Designing a minibinder against a very-short-patch-repair endonuclease

A tyrosine on a strand, followed by a proline, an isoleucine and another tyrosine, marks the binding site on this very-short-patch-repair endonuclease from Mucilaginibacter. The surrounding helices and loops are rich in arginine and lysine.

Target sequence: MPTIIEVCRELRQRETPAEKVLWYNLRNRKLFKHKFLRQYPIYVESAFGKKLYYILDFYCHKVRLVIEADGPIHQFKREYDKNREEVLIALGLRILRFDNLQILNETQKVLNTIKENLVV

Starting binder, 70 residues: MEELKRALEEAAKSPALRERAKKVLKDFLNSGDEDAAYAAGLLIQKARNRGLSDDMQGELMDVVDDKLEQ

Here is the predicted structure of the unmutated complex.
């Protein structure tokens, strides 16, 4: 079994088109000088005491902001996604979720929404 | 890796060891790659579960962020 660090590295190497568009605009502090990390692991202890990880598509530590690029399979995993979101909110994280089509077709609108969440 | 983990655990128990933890973290990051930075971030998260204050977590993550910019 690969380590969580190896899984995150592999995910960074296998970008979807939407992830590539977002990363190009977020990398190198391009958006209001904020540093984003991609495929970032969050360690969690489950309600039953089991240790597990969630992997965040994009994460900015300074403002505790998570950005998620949702593909079409999202509709088929609603219960898992709901549980994951509840855990992340309980950790104090803010989550912005965009469909892949929004990212690809309305890129500037997505970036403007992200910018609004970087300003306190 | 074991040295960084120990330094973070010690800083979680004693805030006076904050600067030692930063030095160990910087040395760890200087000898490593992008994976090392992600591993350090994860160790910082785990140290919070053992008492590392939010203030120290923020300072340590700033070191990680600064290294990845260079």
């Amino acid at each position: 079994m690969p380590t969580i660090i190896e899984v995150c590295r592999e995910l960074r190497q296998r970008e979807t088109p939407a992830e590539k568009v977002l990363w190009y605009n977020l990398r190198n502090r391009k958006l209001f000088k904020h540093k984003f990390l991609r495929q970032y692991p969050i360690y969690v202890e489950s309600a039953f005491g089991k240790k597990l990880y969630y992997i965040l598509d994009f994460y900015c530590h300074k403002v505790r902001l998570v950005i998620e690029a949702d593909g079409p399979i999202h509709q088929f995993k609603r219960e898992y996604d709901k549980n994951r979101e509840e855990v992340l909110i309980a950790l104090g994280l803010r989550i912005l979720r965009f469909d892949n089509l929004q990212i690809l077709n309305e890129t500037q609108k997505v970036l403007n929404t992200i910018k609004e969440n970087l300003v306190v | 890796m074991e040295e960084l983990k120990r330094a973070l655990e010690e800083a979680a128990k004693s805030p006076a060891l904050r600067e030692r933890a930063k030095k160990v973290l910087k040395d760890f990051l200087n000898s490593g790659d992008e994976d090392a930075a992600y591993a350090a971030g994860l160790l910082i998260q785990k140290a919070r579960n053992r008492g590392l204050s939010d203030d120290m977590q923020g300072e340590l993550m700033d070191v990680v962020d600064d290294k990845l910019e260079q």

The binder laid its third helix against this strand and a neighbouring target helix, while its fourth helix and tail reached the basic loops. All structures were computed, and each change in binding was a shift in how a structure prediction model scored the interface, not a measurement. Each round made one mutation in the baseline, the best design up to that point.

Round 1. Mutating Asp65 to Tyr, in the binder's fourth helix, left predicted affinity about the same. The aspartate had rested against target Lys35. The tyrosine also reached Phe36, Leu37 and His61 and hydrogen bonded to the His61 backbone, but the salt bridge from binder Asp62 to target Lys62 disappeared. Gains and losses may have cancelled, and the starting design remained the baseline.

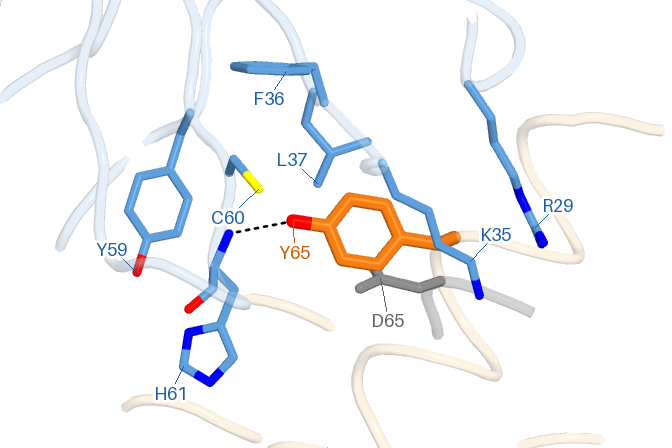
Asp65 to Tyr, with the old side chain gray, the new one orange, and target residues including Lys35, Phe36, Leu37 and His61 blue. Dashes in these pictures mark polar contacts in a single prediction; the description keeps to bonds found in a majority of the models.

Round 2. Lys46 to Val, in the third helix, scored below the baseline. The lysine had lain against target Tyr43 and hydrogen bonded to Tyr53, whereas the variant could not be placed reliably. Valine is short and has no polar tip, so it probably could not serve both rings.

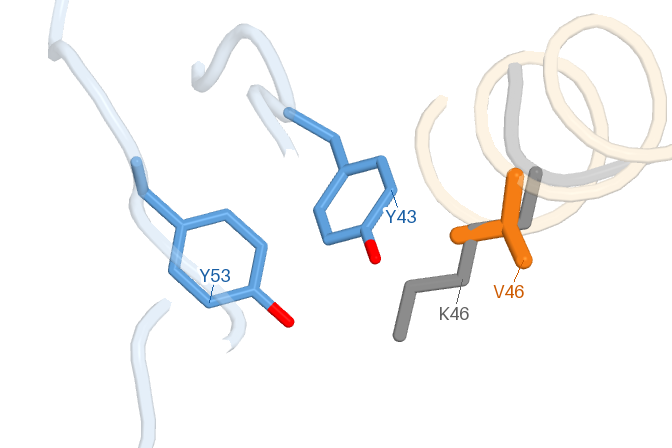
Lys46 to Val beside target Tyr43 and Tyr53.

Round 3. With Met61 changed to Tyr in the fourth helix, computed binding went down. The binder's methionine had leaned on the target's His61, and the mutant's position was uncertain. A rigid ring may have fitted there less easily than a flexible chain.

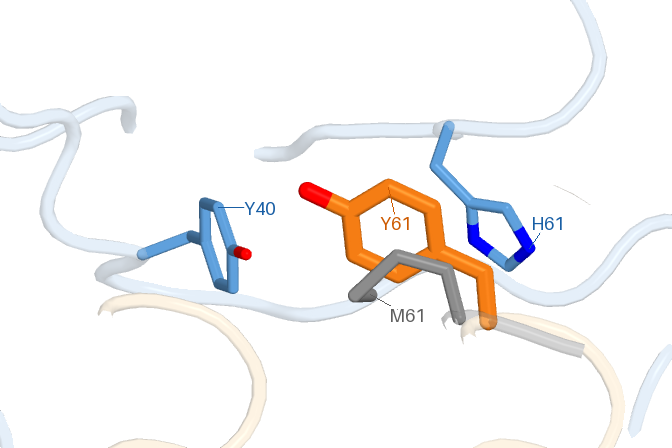
Met61 to Tyr near target Tyr40 and His61.

Round 4. Ala39 to Val, in the third helix, decreased predicted affinity. The alanine's methyl group had touched target Ile5. No dependable arrangement emerged for the variant, but valine may have crowded this close approach, and its branched shape also suits a helix less well.

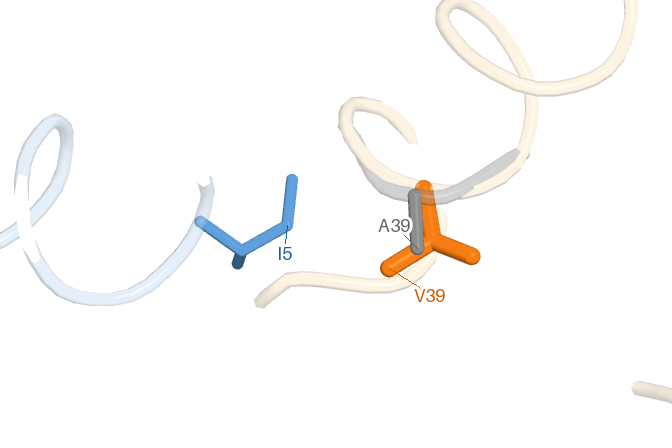
Ala39 to Val opposite target Ile5.

Round 5. Tyr38 to Glu, also in the third helix, scored far below the baseline. The tyrosine had nestled among target Arg12, Leu37, Tyr40 and Pro41 and hydrogen bonded to the backbone of Arg38. Although an acid might seem suited to so basic a target, the model found no convincing complex. Charge apparently could not replace the ring's broad surface and the reach of its hydroxyl.

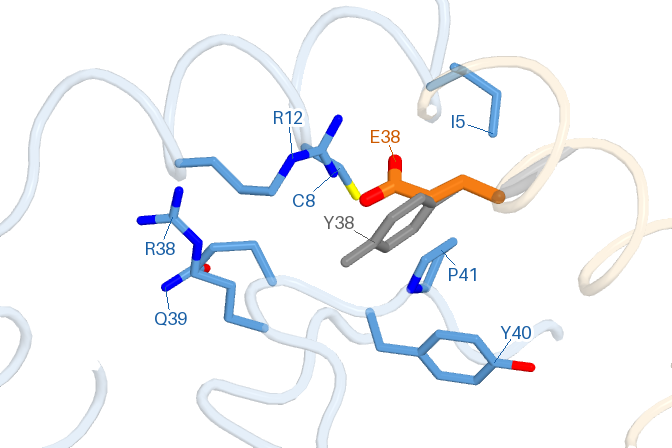
Tyr38 to Glu, laid onto the earlier design's pose, with target Arg12, Arg38, Tyr40 and Pro41.

Round 6. Predicted affinity was lower when binder Lys46 was mutated to Ile. As with valine, the variant's placement was unreliable. The extra carbon did not compensate, which suggested that target Tyr43 and Tyr53 favored lysine's long stem and hydrogen-bonding amine over a branched hydrocarbon.

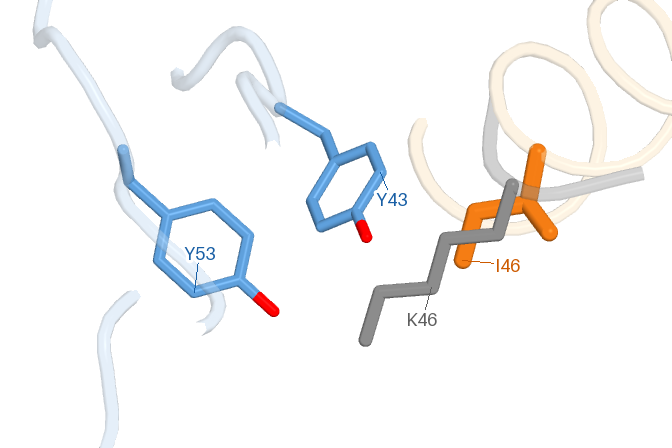
Lys46 to Ile beside target Tyr43 and Tyr53.

Round 7. Asn49 to His, in the third helix, increased predicted affinity. The asparagine had only grazed target Tyr43, while the histidine settled against both Tyr43 and Glu45. Its flat, polar ring probably suited a spot shared by an aromatic and an acid. The gain came despite loss of the salt bridge from binder Asp62 to target Lys62, and His49 entered the baseline.

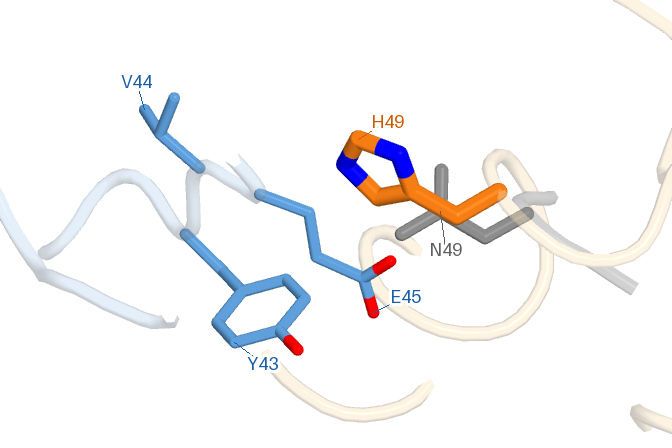
Asn49 to His with target Tyr43, Val44 and Glu45.

Round 8. Changing Leu42 to Phe, in the third helix, sent computed binding sharply down. The leucine had contacted target Tyr53, and the variant had no trustworthy placement. A stiff, flat ring may have been the wrong shape for the space that leucine filled.

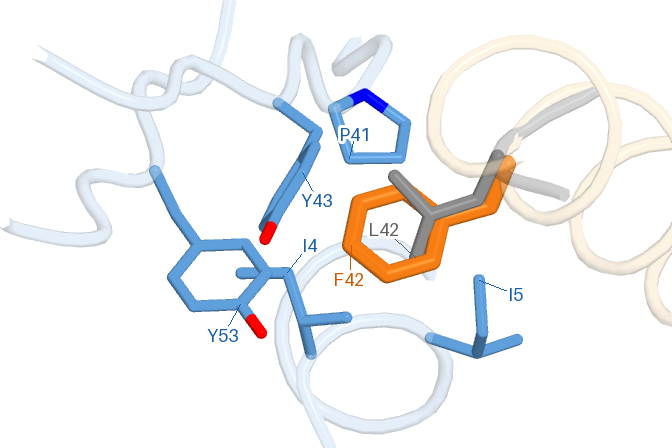
Leu42 to Phe among target Ile4, Ile5, Pro41, Tyr43 and Tyr53.

Round 9. Asp54 to Glu, in the fourth helix, scored about level with the baseline. Either acid formed a salt bridge with target Arg64, whose flexible side chain could presumably accommodate the difference in length. Asp54 was retained.

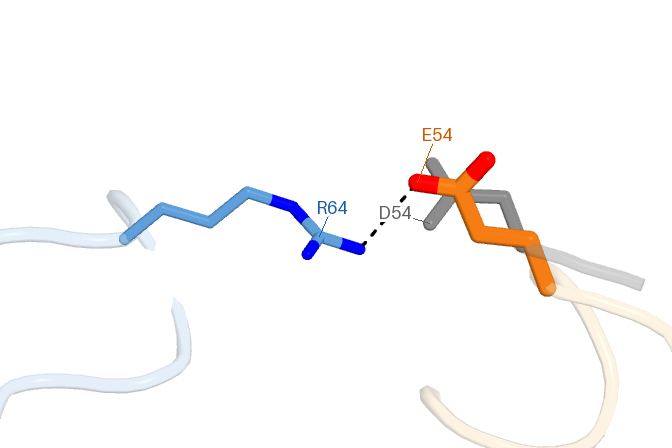
Asp54 to Glu facing target Arg64.

Round 10. Met61 to Tyr, now made on the baseline carrying His49, was inferior by the score. This time the tyrosine could be placed against target His61, where methionine had been, and binder Asp65 gained contact with that histidine too. The contacts did not explain the decline, but it agreed with round 3.

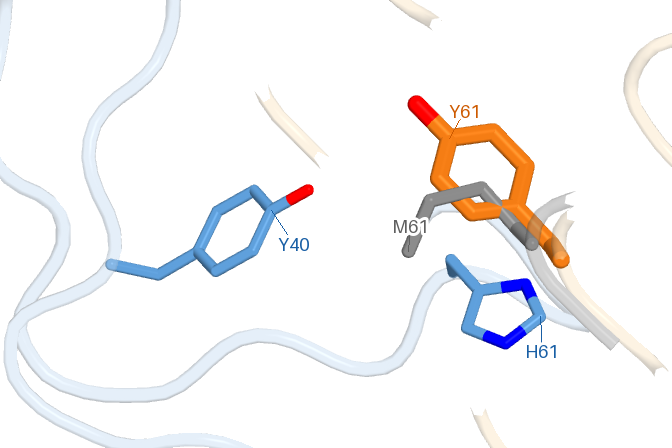
Met61 to Tyr with target Tyr40 and His61.

Round 11. When binder Leu42 was mutated to Trp, predicted affinity decreased. The indole kept the contact with target Tyr53 and extended to Ile4, Pro41 and Tyr43, but binder Lys46 lost its hydrogen bond to Tyr53. The wider coverage may have disturbed a neighbouring interaction. Both aromatics tried here fell short of leucine, and since the smaller one fared worse, size alone was not the explanation.

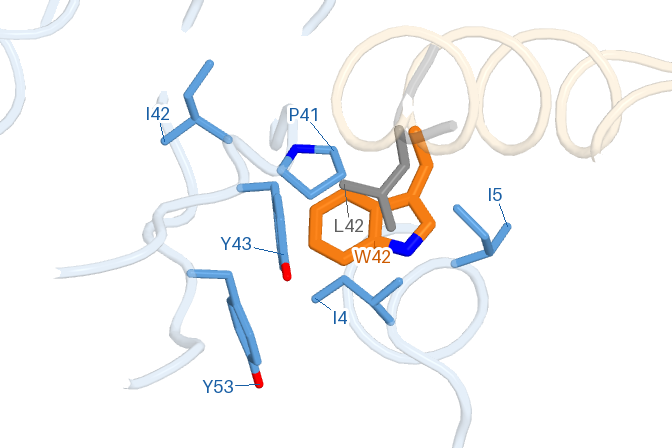
Leu42 to Trp among target Ile4, Pro41, Tyr43 and Tyr53.

Round 12. Met61 to Leu put the binder far below the baseline in score. Leucine still touched target His61, and binder Glu69 gained a contact with target Lys35, so the contacts offered no clear cause. A seemingly conservative exchange was costly, perhaps because leucine's branched end adapted less well than methionine's slender chain.

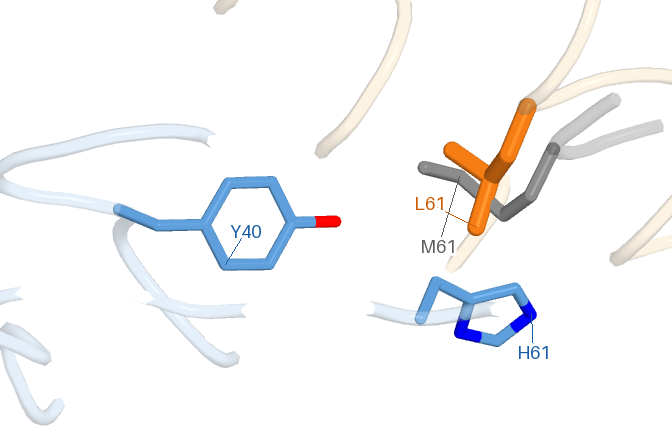
Met61 to Leu near target Tyr40 and His61.

Round 13. Mutating binder Met61 to Arg gave lower predicted affinity. Arginine stayed against target His61 and also reached Tyr40, making a hydrogen bond to it, while binder Asp65 gained a backbone hydrogen bond with target Lys35. The cost of partly burying a positive charge near a basic surface may have outweighed these additions. Methionine stayed.

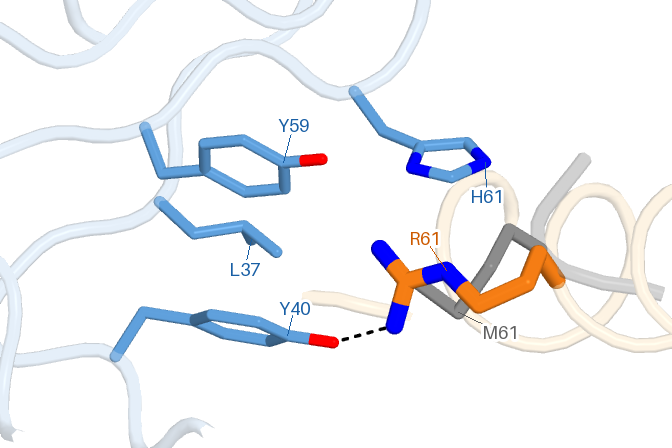
Met61 to Arg with target Leu37, Tyr40, Tyr59 and His61.

Round 14. Glu69 to Tyr, in the binder's tail, scored above the baseline and was carried forward. The glutamate had formed a salt bridge with target Arg29, whereas the tyrosine merely brushed Asn28 and Lys35. Its own contacts did not account for the gain. The salt bridge from binder Asp62 to target Lys62 returned, so the benefit may have come indirectly, through the seating of the fourth helix and tail.

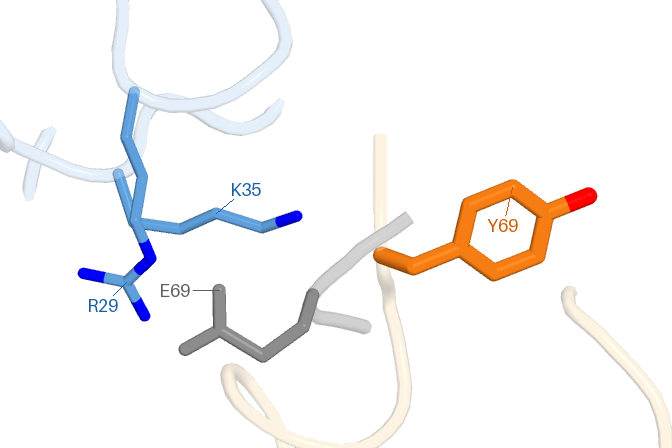
Glu69 to Tyr near target Arg29 and Lys35.

Round 15. With Gly41 changed to Tyr in the third helix, computed binding went up by a large margin. Glycine, lacking a side chain, had scarcely reached target Tyr40. The new ring lay against both Leu37 and Tyr40, and binder Gln45 also gained packing against Tyr40. Covering this hydrophobic patch probably outweighed the loss of a hydrogen bond from binder Asp62 to target His61 and of a contact from binder Leu68 to target Leu37. Tyr41 joined the baseline.

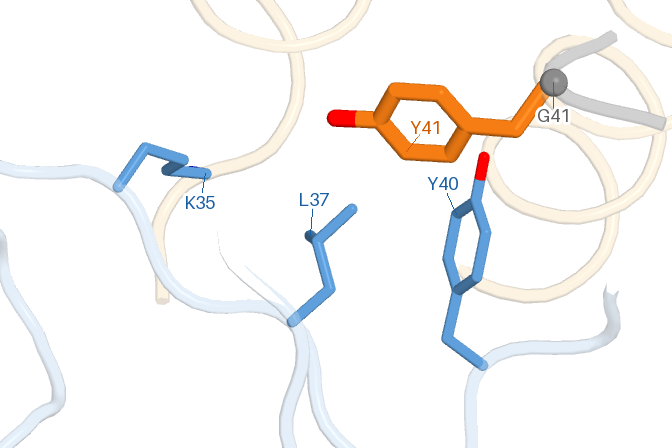
Gly41 to Tyr beside target Lys35, Leu37 and Tyr40.

Round 16. Asp65 to His, in the fourth helix, was far inferior by the score. In this baseline the aspartate touched target Lys35 and His61, with a backbone hydrogen bond to the former and a hydrogen bond to the latter. The histidine variant could not be positioned with confidence. Tyrosine had been tolerated here in round 1, so either its broad contacts had compensated in a way histidine could not, or the aspartate had since become more important.

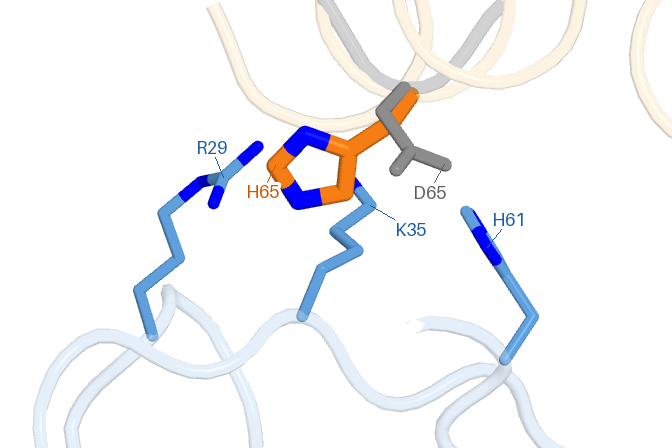
Asp65 to His, laid onto the earlier design's pose, with target Arg29, Lys35 and His61.

Round 17. Predicted affinity was much lower after binder Tyr41 was mutated to Met. Methionine kept the contact with target Tyr40 but missed Leu37, and the backbone hydrogen bond between binder Gln70 and target Asn28 was lost. New contacts elsewhere, with target Ile5, Cys8 and Trp23, did not make up the difference. Together with round 15, this suggested that the position needed a side chain broad enough to span Leu37 and Tyr40.

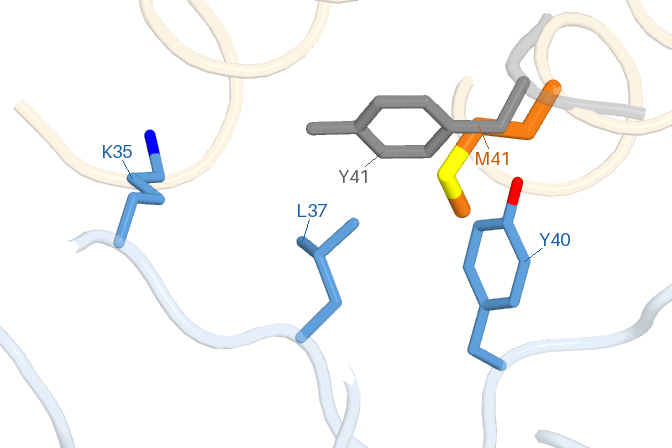
Tyr41 to Met beside target Lys35, Leu37 and Tyr40.

Round 18. Asp62 to Leu, in the fourth helix, drove computed binding steeply down. It removed the acid paired with target Lys62, and no reliable complex was predicted. That salt bridge had vanished without a net penalty in rounds 1 and 7, so its loss was probably not the whole cause. A hydrophobic side chain may itself have been unwelcome beside this polar loop.

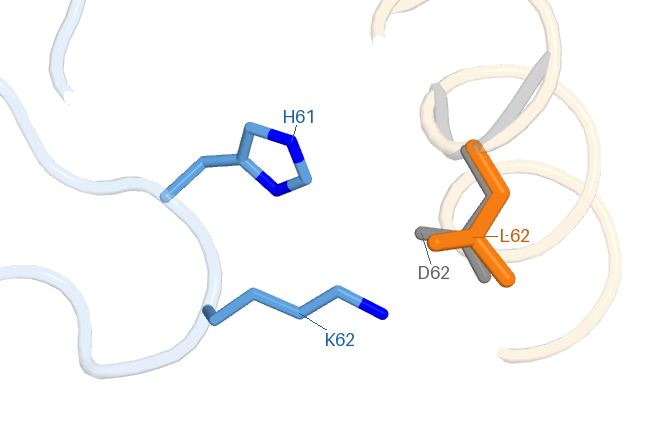
Asp62 to Leu, laid onto the earlier design's pose, with target His61 and Lys62.

The best design overall came from round 15. It combined Asn49 to His, Glu69 to Tyr and Gly41 to Tyr, scored far above the start, and had a confidently predicted interface.

Final binder: MEELKRALEEAAKSPALRERAKKVLKDFLNSGDEDAAYAAYLLIQKARHRGLSDDMQGELMDVVDDKLYQ

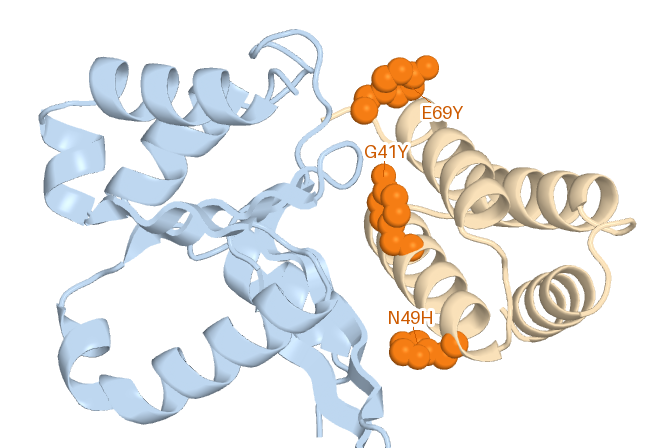
The whole final complex, with the target pale blue, the binder pale orange, and the side chains that differ from the start as orange spheres.

The predictions favored a third helix closely fitted to the target's tyrosine-bearing strand. On the binder, that meant Tyr38 against target Arg12, Tyr40 and Pro41, Tyr41 across target Leu37 and Tyr40, and His49 beside target Tyr43 and Glu45. Between these rings, they preferred a small alanine at 39, an aliphatic leucine at 42, and a long, hydrogen-bonding lysine at 46. Binder Gln45 hydrogen bonded to the strand, and Glu34 and Asp35 paired with arginines on the target helix, though none of these was varied.

Along the fourth helix, the predictions favored a flexible, neutral methionine at 61 and aspartates at 62 and 65 facing the basic loops. Either acid served at 54, and tyrosine outscored glutamate at 69 in the tail for unclear reasons. The changes to avoid were shrinking the tyrosines at 38 and 41, putting branched side chains at 39, 46 or 61, putting rings at 42 or 61, and introducing arginine at 61, leucine at 62 or histidine at 65. Extra contacts alone were a poor guide: predicted affinity rose where a ring replaced a residue that had hardly reached the strand, and usually fell where a side chain already seated in the interface was exchanged.